The target is the bacterial NUDIX hydrolase YfcD: MDEIVGIVDEHNRVVGAVPRSEMRAKRLAHRSTYILVFNSQGQLYVQKRTPTKDVFPGYYDLATGGVVLAGESYERGAARELEEELGIRDVALTKLFEFYFEDEHNHVWGGVFTCVYDGELRLQEEEVESVILLTPDDTLRHAQTAPYTPDGLYVLRRYLGQVA

The starting antibody Fv, numbered sequentially along each chain: VH: QVQLVQSGAEVKKPGASVKVSCKASGYNLTHDIINWVRQAPGQGLEWMGEILLAFGIIYYDEKFQGRVTMTRDTSISTAYMELSRLRSDDTAVYYCARELFLPLDGLDYWGQGTTVTVSS VL: DIQMTQSPSFLSASVGDRVTITCRASQSVRDFLAWYQQKPEKAPKRLIYKATNLDSGVPSRFSGSGSGTEFTLTISSLQPEDFATYYCQQYKGLPFTFGQGTKLEIK

Predicted starting complex, target first:
Amino acid sequence: MDEIVGIVDEHNRVVGAVPRSEMRAKRLAHRSTYILVFNSQGQLYVQKRTPTKDVFPGYYDLATGGVVLAGESYERGAARELEEELGIRDVALTKLFEFYFEDEHNHVWGGVFTCVYDGELRLQEEEVESVILLTPDDTLRHAQTAPYTPDGLYVLRRYLGQVA
Amino acid sequence: QVQLVQSGAEVKKPGASVKVSCKASGYNLTHDIINWVRQAPGQGLEWMGEILLAFGIIYYDEKFQGRVTMTRDTSISTAYMELSRLRSDDTAVYYCARELFLPLDGLDYWGQGTTVTVSS
Amino acid sequence: DIQMTQSPSFLSASVGDRVTITCRASQSVRDFLAWYQQKPEKAPKRLIYKATNLDSGVPSRFSGSGSGTEFTLTISSLQPEDFATYYCQQYKGLPFTFGQGTKLEIK
């Protein structure tokens, strides 16, 4: 299945739409969402990626999210990813900041959100192996002994500096 | 074992730019983070920002936003910091320092420092 | 930003003295704290990481303690080579921040 994704220019303005495979092959700049999902007790839902994921298999991912599709805003993309990956619906999303990164394979404009959710989860079995609840501080401590996605850790560290 | 070697001292005029290099030897920096820290004469350490080498993820301290650019060339294990529109109060020793991505243990190895003098 | 405050800013001591330097964070940094030593004309050198762990090759007279918001670096019996400036640094959240430094001088 090859989703149609939005592509952006160097100012994060949407300039087109292409298949996800073309975006990857040509390293086209695109948008991704990062959602810090908390329960009302201040614990973060930290997911473990399945061992079958093509990127960072088996890594912990403290921010739910994914690529923003063609015709989708950051907010709509975040809501869609929450429902698809965790079965979360009807939550208020708060946008915190945007960031840009690039490497040999990616040019990404990330949009970072928080939400609060206390309900049950429904995990997407193909992408999410399990979920654990950790405070932000315990998440950083866990990252000392377990592999975490680098962009997720950056998001968390920036969040922690901001909320003081 | 790990050694960070920085480019040599520079003398610049106000309004110019300076680009400092930081090359790692004896280690592959693919997953590491390079921090840049400066120290004006007689002053304390001032954190400027960091770059995650594998993904080019960058955070700049607010006071340098708009004047600093951090880049890397992972093929030669080298990070760069460029500071533009130099002022006399940018006179400092500029350090690169390694932060392991995992585990998170602070800045374990420091370059020797690069003295940048800004004078008319 | 997380503010780091060191005390004292200057300390004068004799060889053989027990020396204590404190560092306070404006909010909890848990154990994400490091201590650095810097001698004149030299780069900083890490002494302590995770608040209490002694770095490789650092003499056992150095020790770190504390967690959360209050941290202490102790030198149990001061040696001539310990006269330097000491910095604490939090690495819990971005931006990372240093204390203002403690200059330790021989008396």

All structures and binding effects described here are computed, not measured.

What happens when the starting design, the first reference, receives heavy L102Y and light L94I?

Prediction: Predicted affinity is lower, so the reference stays. Heavy Leu102 has no stable contact to lose, while light Leu94 rests against target Arg158. The mutant cannot be placed reliably on the target, leaving the loss unexplained.

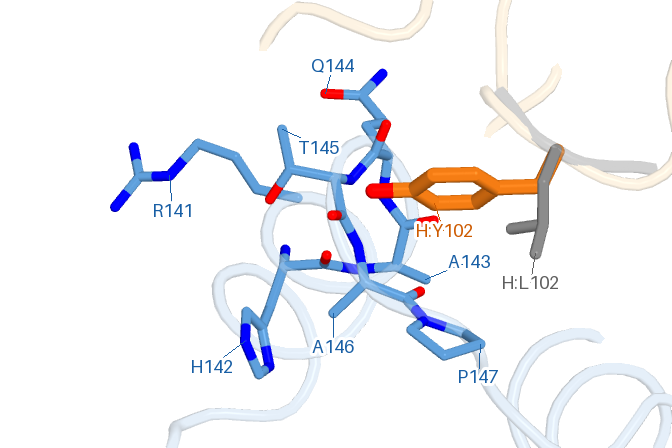
Heavy L102Y is overlaid on the reference pose, with the old side chain gray, the new one orange and target residues Arg141 to Pro147 blue. These views use one predicted model apiece and draw its polar contacts as dashes; the discussion ignores those that don't recur across predictions.

How does heavy F55Y with light G93Q compare?

Prediction: Predicted affinity is about the same, and neither mutation is kept. Either aromatic ring at heavy 55 lies against target Pro150. Light Gly93 only grazes target Gly161, whereas glutamine reaches target Gln162. The binder shifts and gains contacts elsewhere, without a net benefit.

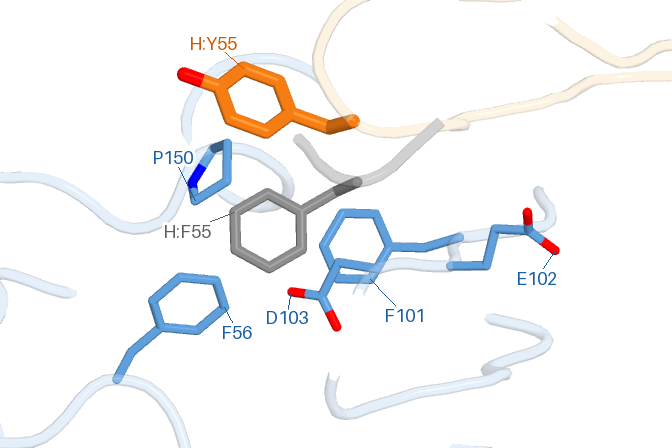
Heavy F55Y is shown with target Phe56, Phe101 and Pro150.

What is the effect of heavy P103L with light K92N?

Prediction: There is little change in predicted affinity, and the reference stands. Neither original residue has a steady partner. Heavy Leu103 just brushes target Gln144, and light Asn92 skims target Arg157, Leu160 and Gly161, probably too lightly to matter.

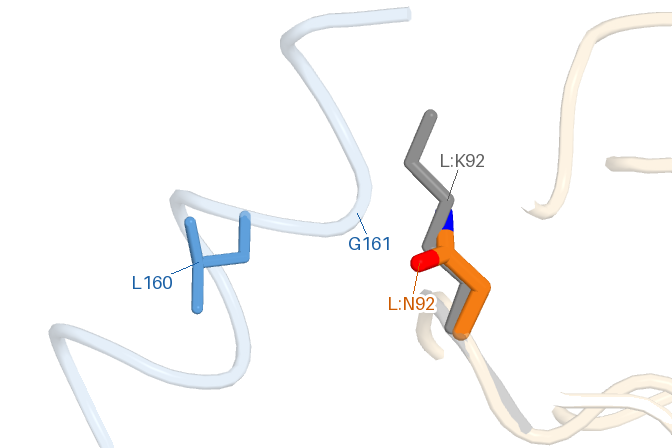
Light K92N appears beside target Leu160 and Gly161, with the reference overlaid on the mutant's pose.

What do heavy F101I and light F32W do together?

Prediction: Predicted affinity is much higher, and this mutant becomes the reference. In CDR-H3, Phe101 contacts target Leu153; isoleucine keeps that contact, adds target Tyr154 and makes a backbone hydrogen bond to target Arg157. In CDR-L1, Phe32 has no steady partner, but the larger tryptophan reaches target Leu160.

The binder also shifts, bringing heavy Phe55 against target Phe101 and Asp151, and heavy Leu102 against target Leu153. A closer hydrophobic fit along the target helix is a plausible cause, though neither mutation can be credited alone.

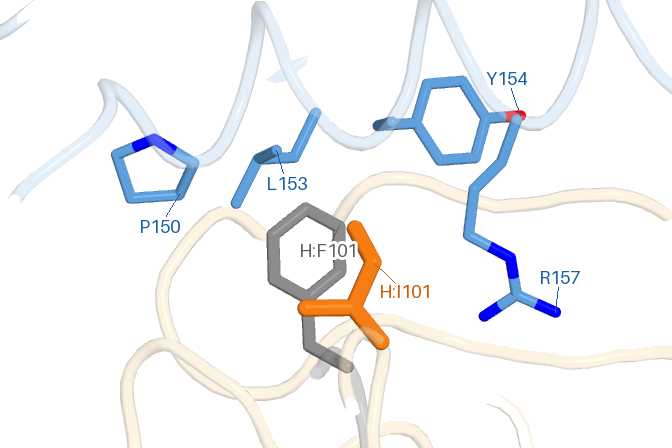
Heavy F101I appears with target Leu153, Tyr154 and Arg157, with the earlier binder overlaid on the mutant's pose.

How does this reference respond to heavy I57A and heavy P103L?

Prediction: The mutant has higher predicted affinity, and both mutations carry forward. In CDR-H2, Ile57 touches target Phe99, Phe101 and Tyr154, while alanine keeps only Tyr154. That tyrosine now also meets heavy Ile33 and Leu52 and hydrogen-bonds with heavy Glu50, although heavy Phe55 and Tyr59 lose contacts. Heavy 103 grazes target Gln144 before and after. The small alanine may let its neighbors close around the tyrosine, but its effect is not isolated.

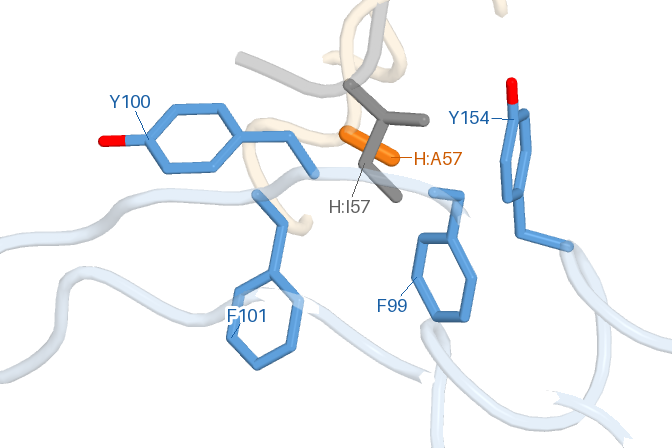
Heavy I57A is shown with target Phe99, Phe101 and Tyr154.

What follows from heavy F55R and heavy I101W?

Prediction: The pair lowers predicted affinity and is dropped. Arginine at heavy 55 loses phenylalanine's contact with target Phe99 but forms salt bridges with target Asp103 and Asp151. It also bonds to the backbone of target Glu102, while heavy Gly56 loses its own bond there. Heavy Trp101 keeps isoleucine's partners, but neighboring Leu102 leaves target Ala143 and Gln144. The cost of burying a charge or fitting a bulky ring may outweigh the salt bridges.

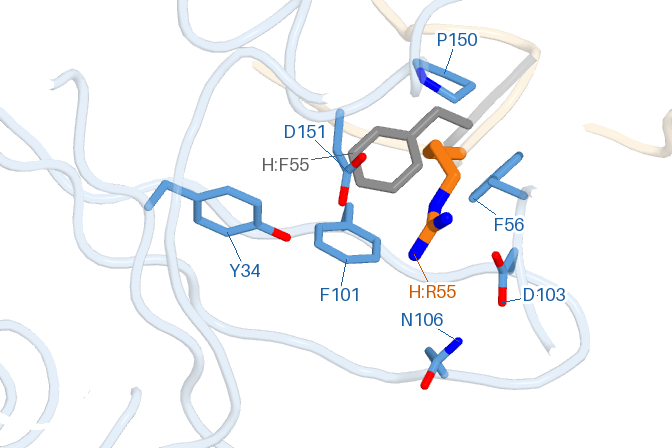
Heavy F55R is shown among target Phe101, Asp103, Pro150 and Asp151.

Where do heavy G56L and heavy I58L leave the design?

Prediction: Predicted affinity is lower, so the reference holds. Heavy Leu56 retains glycine's backbone hydrogen bond with target Glu102 and adds packing there. Heavy Leu58, however, loses the backbone bond that isoleucine makes with target Tyr100. Isoleucine's beta-branched side chain favors an extended backbone, which may help CDR-H2 pair with this target strand.

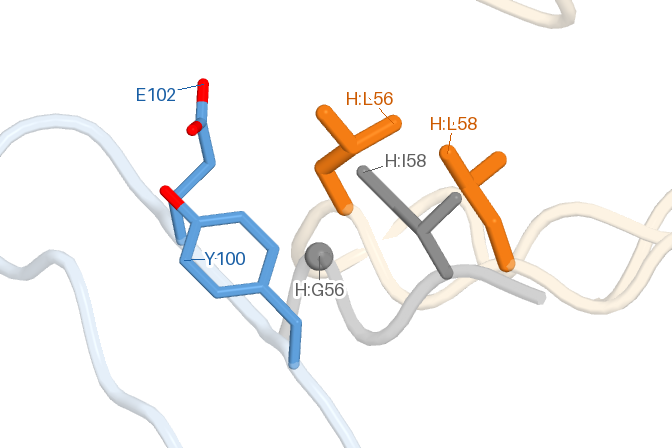
Heavy G56L and I58L are shown with target Tyr100 and Glu102.

What about heavy I58A with light R30V?

Prediction: Predicted affinity is much lower, and the mutant is set aside. The backbone bonds from heavy 58 to target Tyr100 and from heavy Gly56 to target Glu102 both disappear. Light Val30 sits against target Ala164, which arginine only brushes, but light Lys92 loses its hydrogen bond to target Val163. Loosening both regions at once could explain the size of the drop.

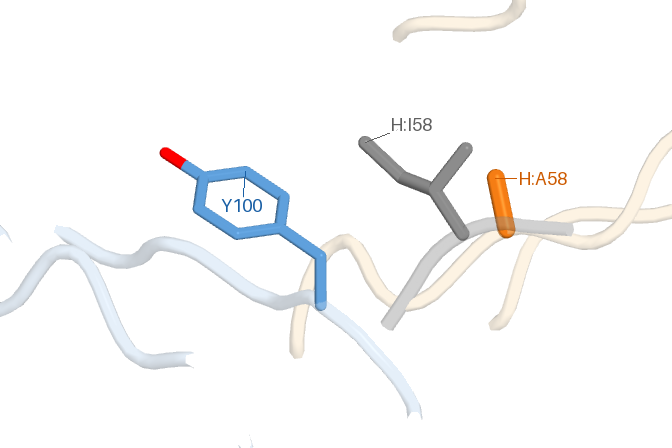
Heavy I58A is shown beside target Tyr100.

How do light R30K and light G93Q fare?

Prediction: Predicted affinity is essentially unchanged, and neither is adopted. Light Lys30 turns arginine's glancing contact with target Ala164 into packing and a hydrogen bond to its backbone. Light Gln93, like glycine, only grazes target Gly161. A bond to the target's last residue may be worth little because chain ends tend to be mobile.

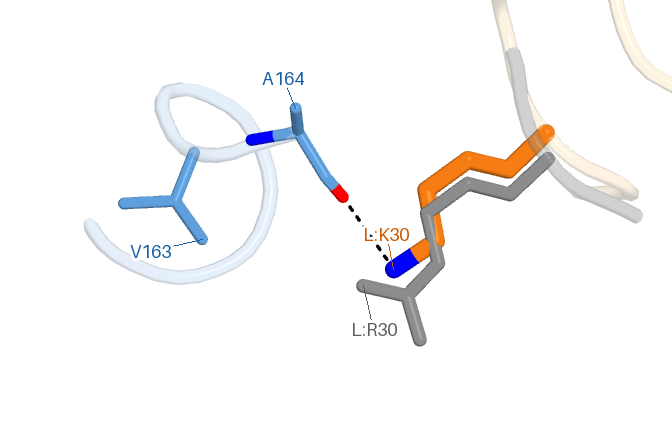
Light R30K is shown with target Val163 and Ala164.

What results from light G93L and light L94D?

Prediction: Predicted affinity stays near that of the reference, which is retained. Light Leu93 reaches target Gln162, beyond glycine's range, and light Asp94 replaces leucine's packing on target Arg158 with a salt bridge. Meanwhile heavy Phe55 loses target Phe99, and heavy Ile101 loses target Tyr154. The gains and losses appear to cancel.

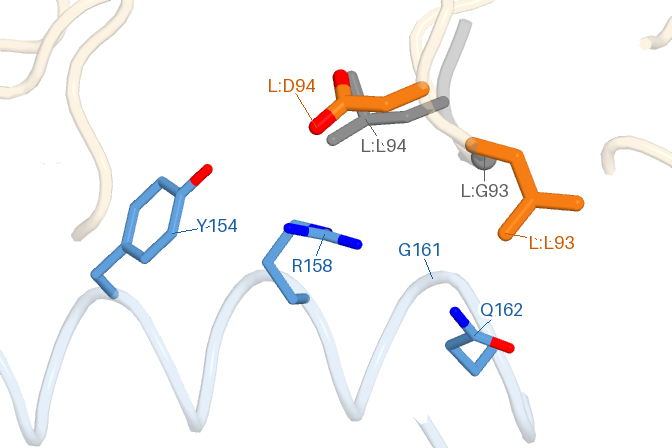
Light G93L and L94D are shown with target Arg158, Gly161 and Gln162.

What happens with heavy G56Y and heavy Y59F?

Prediction: This mutant has lower predicted affinity and is not kept. Heavy Tyr56 preserves the backbone bond to target Glu102 and adds packing, while heavy Phe59 sits more firmly on target Arg158 than tyrosine does. Only heavy Phe55's contact with target Phe99 is lost, so the contacts explain little. Both mutants that replace heavy Gly56 fare worse, suggesting that the loop may need glycine's backbone freedom.

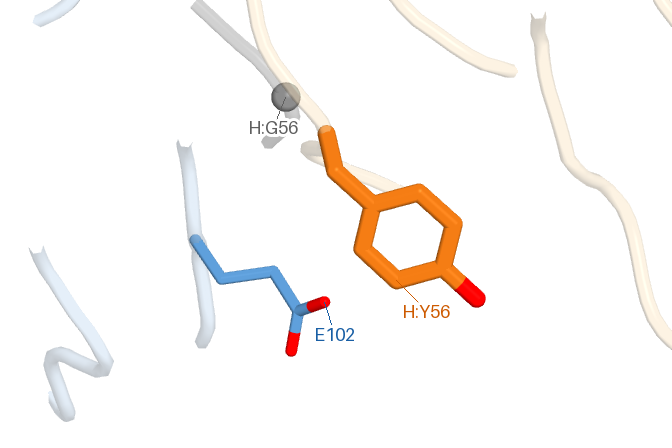
Heavy G56Y is shown beside target Glu102.

How does heavy L104I with light K92W compare?

Prediction: No clear change in predicted affinity results, so the reference remains. Heavy Ile104 loosens leucine's packing against target Leu140 and Arg157. Light Trp92 gives up lysine's hydrogen bonds to target Arg157, Gly161 and Val163, but adds packing and a backbone bond with target Gln162. The broad ring may compensate for what is lost.

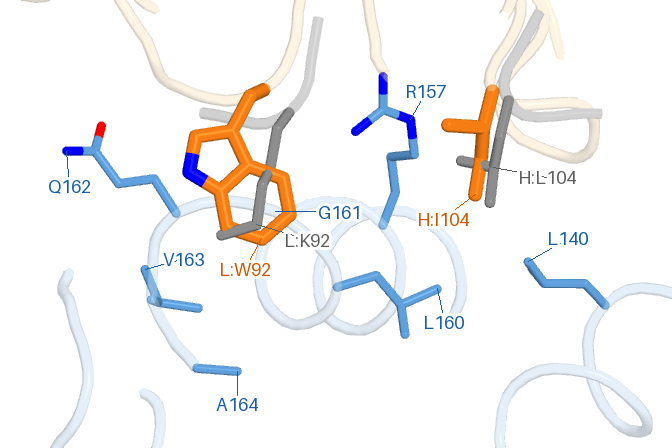
Heavy L104I and light K92W are shown with target Leu140, Arg157, Gly161 and Gln162.

What is the effect of heavy A57L and heavy L103F?

Prediction: Predicted affinity comes out lower, and both are discarded. Heavy Leu57 reaches target Phe99, Phe101 and Asp151 as well as Tyr154, and heavy Phe103 firms up the faint contact with target Gln144. Yet heavy Ile58 loses its backbone bond with target Tyr100. Bulk at heavy 57 may hinder the loop's seating, consistent with the gain when alanine replaces isoleucine there.

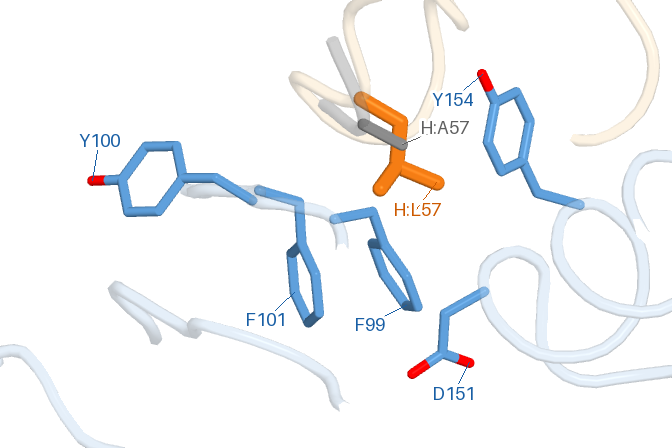
Heavy A57L is shown with target Phe99, Tyr100, Phe101 and Tyr154.

What do light Y91A and light F96S do?

Prediction: They lower predicted affinity, leaving the reference in place. Light Tyr91 makes a backbone hydrogen bond to target Arg157 that alanine does not maintain, and serine loses light Phe96's slight contact with the same arginine. Heavy Ile33 also leaves target Tyr154. The two CDR-L3 rings may brace the surrounding loops.

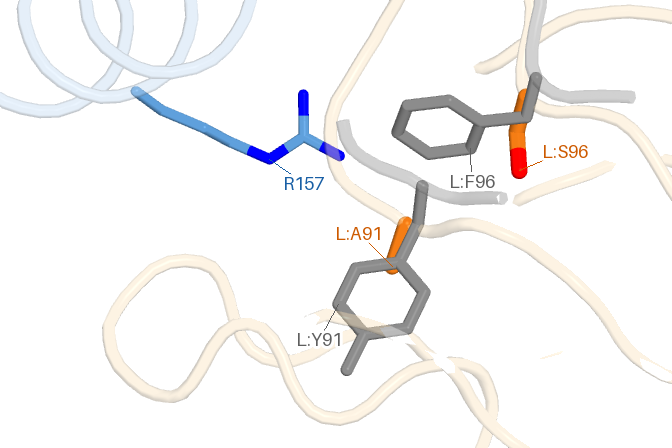
Light Y91A and F96S are shown with target Arg157.

What follows from heavy F55M and heavy L103K?

Prediction: Predicted affinity is higher, making this mutant the reference. Heavy Met55 keeps phenylalanine's contacts with target Phe101, Pro150 and Asp151 but not Phe99. Heavy Lys103, like leucine, only brushes target Gln144. Elsewhere, heavy Ile58 gains packing on target Tyr100, and light Arg30 on target Ala164. Flexible methionine may ease the loop's fit, and lysine may suit an exposed position, but their effects are not separated.

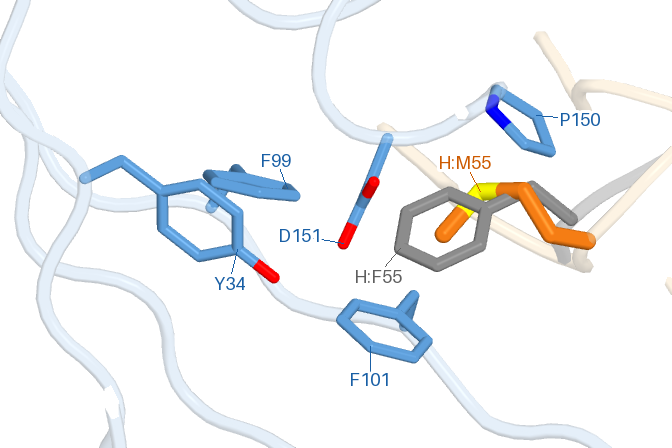
Heavy F55M is shown with target Phe99, Phe101, Pro150 and Asp151.

This last mutant is the best design overall, with much higher predicted affinity than the start. It carries heavy F55M, I57A, F101I and P103K, plus light F32W: VH: QVQLVQSGAEVKKPGASVKVSCKASGYNLTHDIINWVRQAPGQGLEWMGEILLAMGAIYYDEKFQGRVTMTRDTSISTAYMELSRLRSDDTAVYYCARELILKLDGLDYWGQGTTVTVSS VL: DIQMTQSPSFLSASVGDRVTITCRASQSVRDWLAWYQQKPEKAPKRLIYKATNLDSGVPSRFSGSGSGTEFTLTISSLQPEDFATYYCQQYKGLPFTFGQGTKLEIK

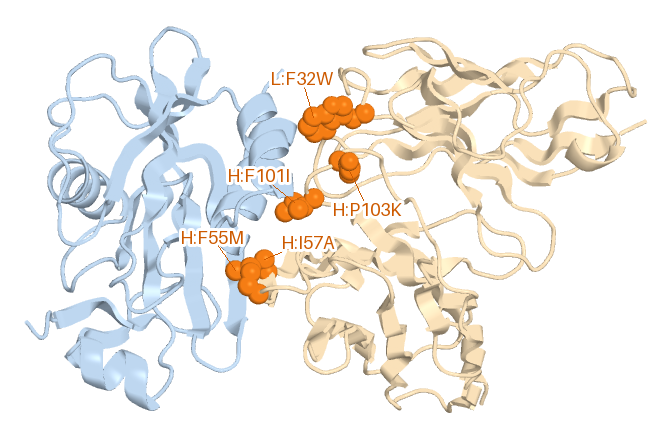
The final complex shows the target in pale blue and the binder in pale orange, with side chains that differ from the start as orange spheres.

The predictions favor a binder that covers the target's helical surface around Leu153, Tyr154, Arg157 and Leu160 with hydrophobic side chains: aliphatic ones at heavy 101, 102 and 104, and tryptophan at light 32. Polar contacts complete the patch, with heavy Glu50 hydrogen-bonding to target Tyr154 and heavy Glu99 forming a salt bridge with target Arg157. Along the target strand at Tyr100 to Glu102, they favor a compact CDR-H2 with flexible, nonpolar Met55, small Gly56 and Ala57, and Ile58 pairing backbone to backbone.

Light 92 and 93 tolerate variety. Judging from paired mutations, the changes to avoid are added bulk at heavy 56 or 57, replacement of heavy Ile58, heavy Arg55 combined with Trp101, and removal of the rings at light 91 and 96. Extra contacts alone do not reliably raise predicted affinity, especially when backbone pairing with the target strand is lost.